Shaping a nanobody against a Chloroflexota histidine phosphatase

A glutamate on a strand puts a negative charge in the middle of this site, which also offers aromatic rings and a pair of helical arginines. The target is a histidine phosphatase family protein from Chloroflexota, and the binder is a nanobody.

Target sequence: MQLYFIRHAQSENNQKWSDSGSNLGRFADPGITDLGKRQAQALAEFIANRQLVTAASPYDETNAGRIGLTHIYTSLMARAVLTANTVAEKIDLKLVGLEDAHEGGGVYLEDEETGELNGQPGKTPEELKSLSDRLVLPELNPNGWWNRPLEVREERVARARRLLASLLEQHGGTGDRIALFSHAAFFNYFLAAVFELDQRPPVWVYLNNTGISRFDFNGEENALVYSNRTEHLTPNLLS

Starting nanobody: EVQLVESGGGVVQPGGSLRLSCVASRIGYRIYAMAWYRQTPGNQRDWLATIRSDGYKRYADSVKGRFTVSRDNAKNTVYLQMNSLRPEDTALYYCRDVLDDYWGQGTLVTVSS

Every structure and outcome here comes from computational prediction, not measurement. Numbering is sequential along each chain and follows no antibody scheme.

At the start, the binder's CDR2 loop meets that glutamate, E110, with T50 and R58. CDR1 touches target P202 and Y206, while CDR3 reaches target Y108, E116, L117, R153 and R156. Each candidate is built from and compared with the reference, the best design so far.

What comes of K57T/V98K? Binder K57 in CDR2 has no steady target contact, and V98 in CDR3 rests against target L117. The candidate scores above the start and becomes the reference. K98 still touches L117, adding a salt bridge to target E110 and a hydrogen bond to the G115 backbone. Lysine's long stem and charged tip probably suit this mixed patch, though its effect is not separated from that of T57, which has no steady partner.

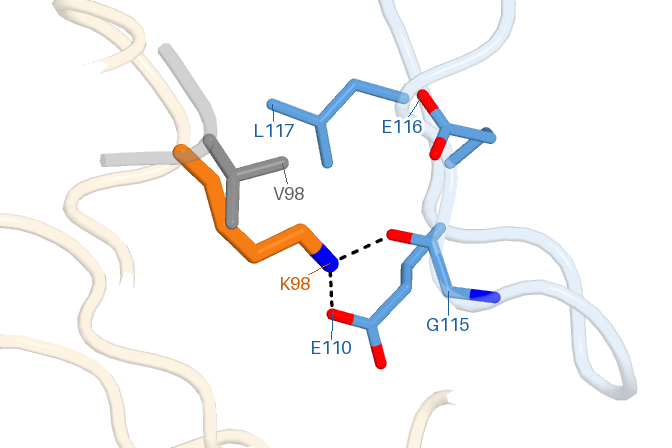
V98K beside target E110, G115, E116 and L117, with the old side chain gray, the new one orange and target residues blue. These views use one predicted model apiece and draw its polar contacts as dashes; some don't hold up in repeat predictions, and the text doesn't count them.

How does Y32H/Y102L fare? Binder Y32 in CDR1 grazes target A184, A185 and W204, while Y102 in CDR3 lies against target R153. This pair scores far below the reference and yields no reliable pose. Losing an aromatic face beside arginine may be costly, but either swap could be responsible.

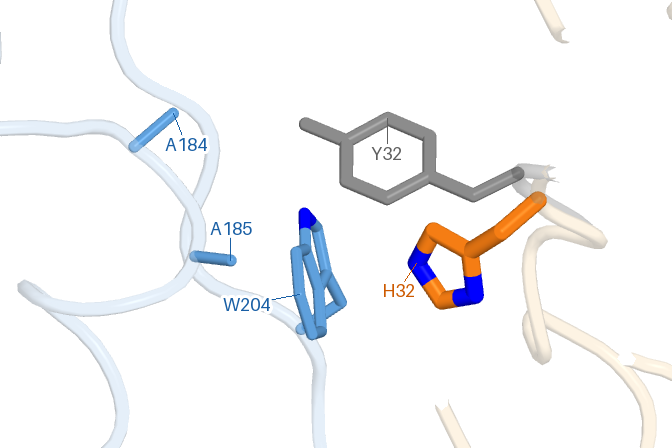
Y32H laid onto the reference pose, near target A184, A185 and W204.

What about R26D/G28Y in CDR1? The binder's R26 leans on target P202, and G28 brushes target W204. The result falls far below the reference. With no trustworthy placement for the nanobody, the reversed charge and the added bulk remain only possible explanations.

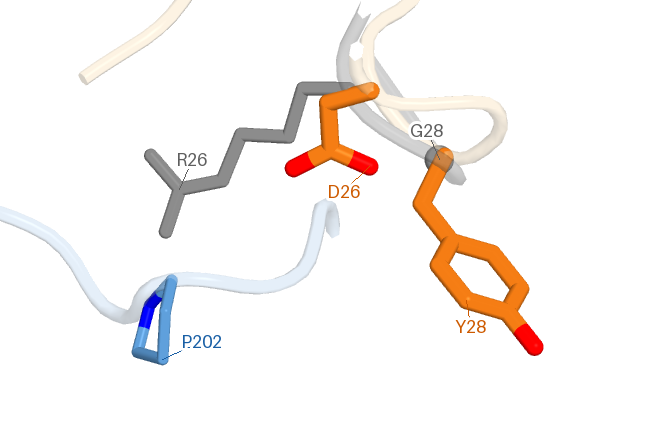
R26D/G28Y overlaid on the reference pose beside target P202.

Where does Y32A/D100W land? Binder Y32 lightly touches the patch around target W204. D100 in CDR3 forms a salt bridge with target R156 and meets R153 through packing and a backbone hydrogen bond. The candidate scores far below the reference, and its pose is uncertain. Removing an acid beside two arginines plausibly hurts, as might losing the ring at 32.

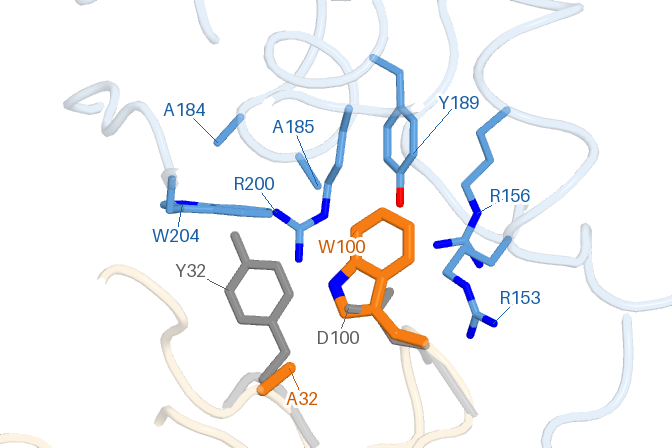
Y32A/D100W on the reference pose, with target R153, R156, Y189 and W204 among the residues drawn.

What does Y56D/R58P do in CDR2? Binder Y56 lies against target Q15 and K16 and hydrogen-bonds to D19, while R58 touches Q15 and forms salt bridges with D19 and E110. Together the swaps score far below the reference. No dependable pose emerges. A more negative loop may suit these acids poorly, and proline may distort the backbone.

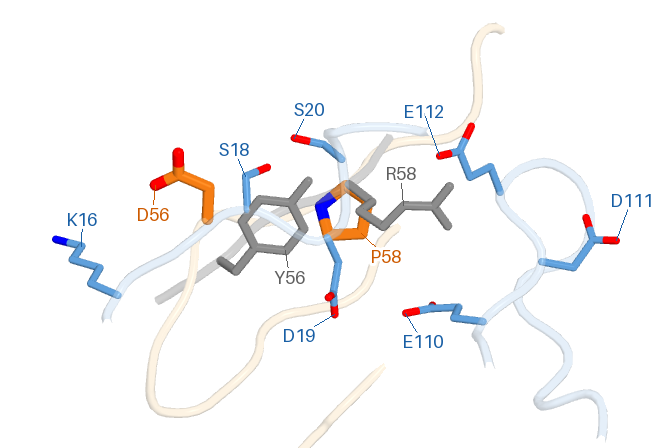
Y56D/R58P near target K16, D19, E110 and E112.

How does CDR3 respond to L99Y/Y102W? Binder L99 contacts target Y108 and L117, with its backbone bonded to R156, and Y102 rests on R153. This candidate comes in far below the reference. Y99 keeps the backbone bond but now contacts target G104 and R156 in place of the hydrophobic pair, while W102 stays on R153. Leaving that patch may explain the drop, although CDR2 also loses hydrogen bonds to target N13 and N14.

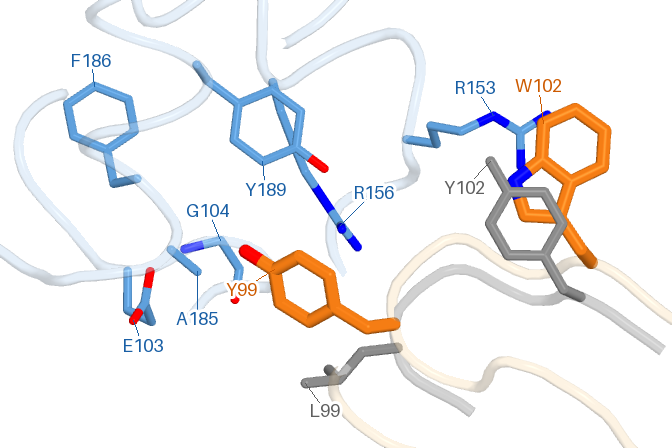
L99Y/Y102W among target residues including G104, R153, R156 and Y189.

What follows from Y32E/D101E? Both binder residues make only glancing contact, Y32 around target W204 and D101 in CDR3 with target R153. The pair scores far below the reference. E32 presses against W204, E101 skims target L150, and contacts with target P202, N13 and N14 disappear. A charge in a largely nonpolar patch is one plausible cost.

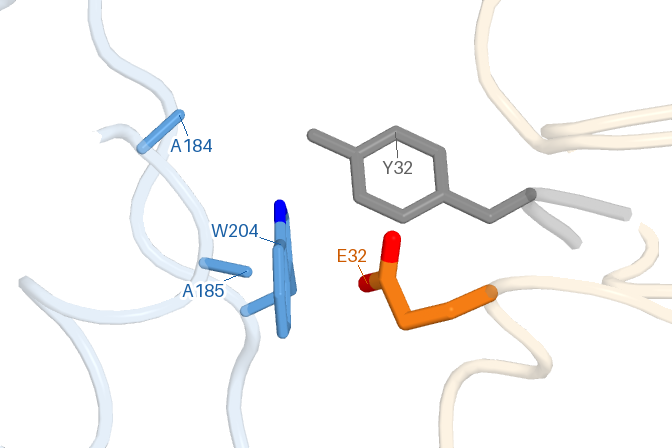
Y32E beside target A184, A185 and W204.

And R30K/D100Q? Binder R30 in CDR1 lies along target Y206, and D100 engages target R153 and R156. The candidate ends up far below the reference, without a credible pose. Glutamine, like tryptophan earlier, cannot form the salt bridge, which suggests that the acid matters, though neither swap is tested alone.

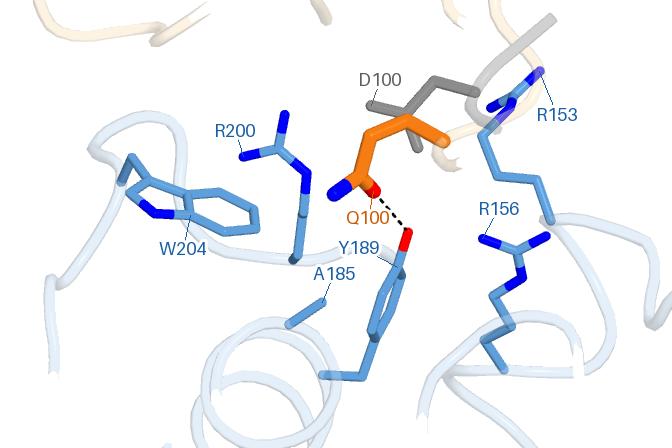
D100Q near target R153, R156, Y189 and W204.

What is the effect of D54S/L99V? Binder D54 in CDR2 hydrogen-bonds to target N13, and L99 sits against target Y108 and L117. These swaps score far below the reference. The pose is too uncertain to read, so valine's shorter reach and the loss of the aspartate are only guesses at the cause.

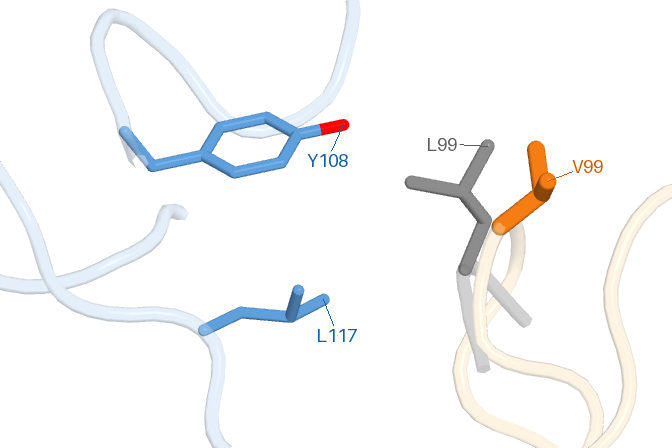
L99V with target Y108 and L117.

What happens with G28P/A33I in CDR1? Binder G28 just reaches target W204, and A33 has no steady partner. The candidate scores above the reference, and both swaps carry forward. The P28 backbone hydrogen-bonds to target Y206, and I33 settles against target Y108 and L117, although binder R26 leaves target P202. Proline may steady the loop while isoleucine covers hydrophobic surface, but their shares cannot be separated.

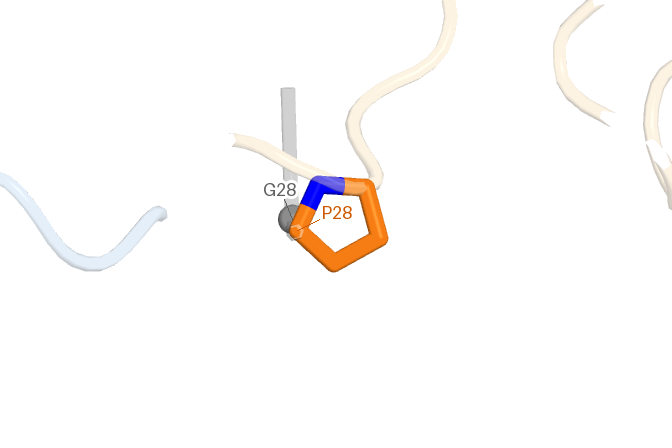
G28P, with no target residue near enough to be drawn.

How does T50Y/R52T compare? In CDR2, binder T50 touches and hydrogen-bonds to target E110, while R52 bonds to target Q15. It scores far below the reference. The nanobody shifts, with Y50 bonding to the backbone of target D111 and E112 and T52 making only faint contact. Binder I33 loses target Y108. Tyrosine may be too large for position 50, gaining its contacts at the expense of the wider fit.

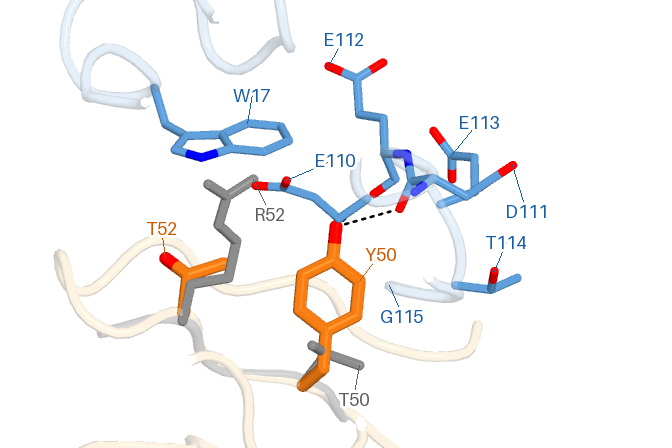
T50Y/R52T near target W17 and E110 through G115, with the old binder laid onto the new pose.

What does D101G/Y102P bring? At the end of CDR3, binder D101 grazes target R153 and Y102 packs against it. The pair ranks far below the reference. Both new residues only skim R153. Binder R96 and D100 lose their salt bridges to target E116 and R156, and L99 loses its backbone bond, suggesting that the swaps reshape the loop.

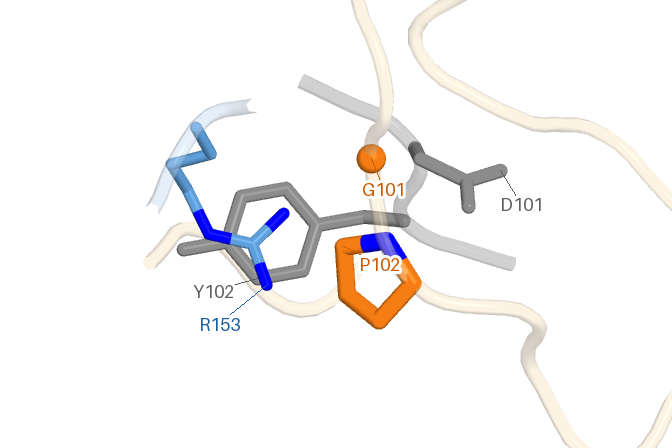
D101G/Y102P beside target R153.

Where does Y29L/T50S stand? Binder Y29 in CDR1 lies against target W204 and Y206, and T50 bonds to target E110. The candidate scores about level with the reference, which stays in place. S50 keeps the hydrogen bond, so a small hydroxyl side chain seems sufficient. L29 has no steady contact, but binder I31 and Y32 now rest on W204, perhaps compensating.

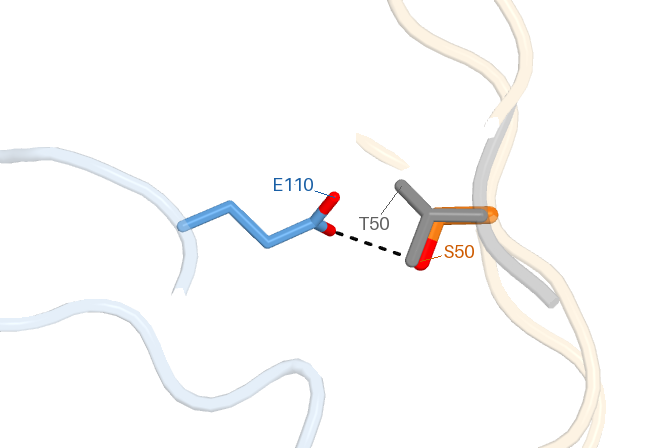
T50S beside target E110.

What results from R52Y/R58N in CDR2? Binder R52 hydrogen-bonds to target Q15, and R58 now lies against target W17 and E112. This candidate scores far above the reference and replaces it. Y52 packs against the target's R26, and N58 hydrogen-bonds to target E110. Binder Y32 gains a bond to that same arginine and Y29 to target R200, while contacts with target N13, Q15 and W17 fall away. Shedding positive charge may let the binder gather around the target's R26, though neither swap can be credited alone.

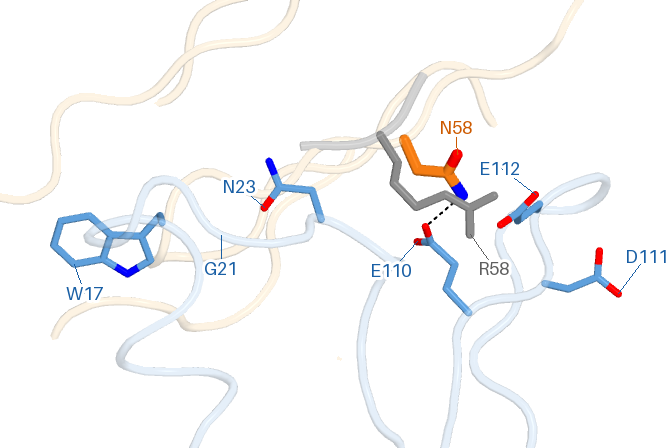
R58N near target W17, N23, E110 and E112.

How about I33V/D54A? Binder I33 covers target Y108 and L117, and D54 now forms a salt bridge with the target's R26. The result is far below the reference. V33 scarcely reaches Y108, A54 rests on target N13, and binder Y32 and Y52 both lose the arginine. Thinner hydrophobic packing and the missing charge pair could each contribute.

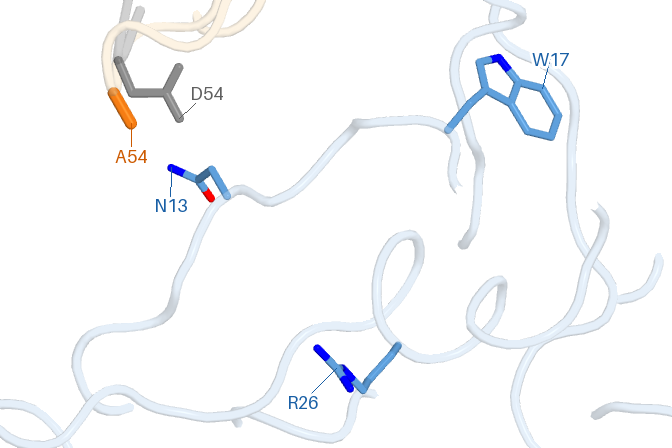
D54A with target N13, W17 and R26.

What does Y56F/N58Y yield? Binder Y56 rests on target G25 and R26, and N58 bonds to target E110. The pair scores roughly even with the reference and is not kept. F56 holds the same contacts and adds target N14, so the hydroxyl seems dispensable. Y58 lies against target E110 and E112, and a new bond from binder Y52 to E110 may stand in for the one N58 made.

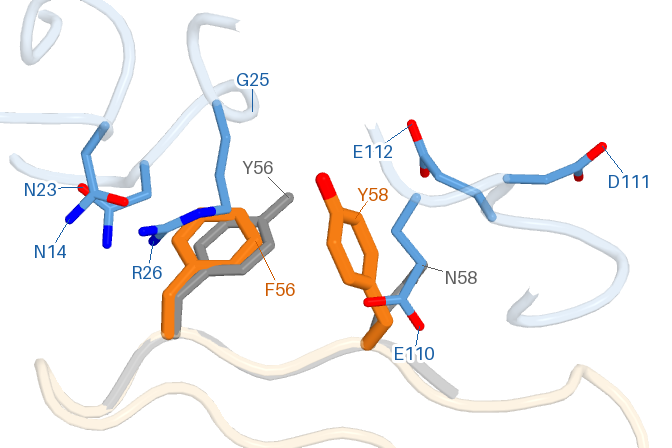
Y56F/N58Y near target N14, G25, R26, E110 and E112.

The best design overall carries G28P/A33I/R52Y/K57T/R58N/V98K. It scores far above the start, and its interface is predicted with confidence.

Final nanobody: EVQLVESGGGVVQPGGSLRLSCVASRIPYRIYIMAWYRQTPGNQRDWLATIYSDGYTNYADSVKGRFTVSRDNAKNTVYLQMNSLRPEDTALYYCRDKLDDYWGQGTLVTVSS

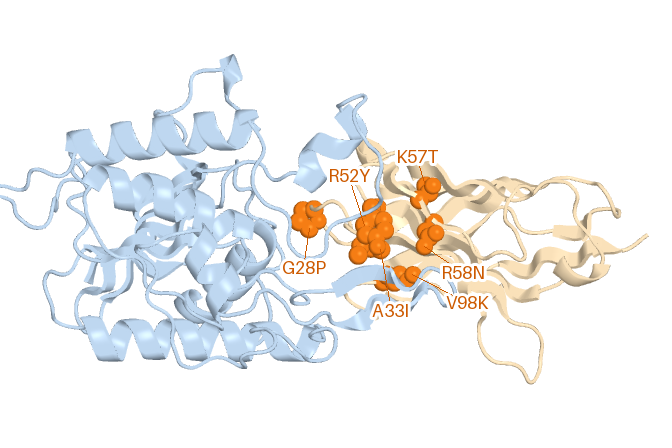
The whole final complex, with the target pale blue, the binder pale orange and side chains that differ from the start as orange spheres.

So what does this target want from a binder? Around target E110, the predictions favor lysine at binder position 98, a small hydroxyl at 50, and asparagine at 58, where tyrosine is tolerated alongside F56. Target Y108 and L117 suit branched hydrophobic side chains as long as binder I33 and L99. The target's R26 is best met by an acid at 54 and aromatic rings at 32, 52 and 56, while target R153 and R156 pair with binder D100 and Y102. Binder P28 fits beside target W204 and Y206, and framework W47 covers target E112 through G115.

The predictions argue against removing the acids at 54 and 100, shortening 33, resizing 99, adding bulk at 50, or replacing the tyrosines at 32 and 102. Proline depends on its setting, accompanying a gain at 28 but large losses at 58 and 102. Because every swap comes with a partner, these preferences for single positions remain inferences.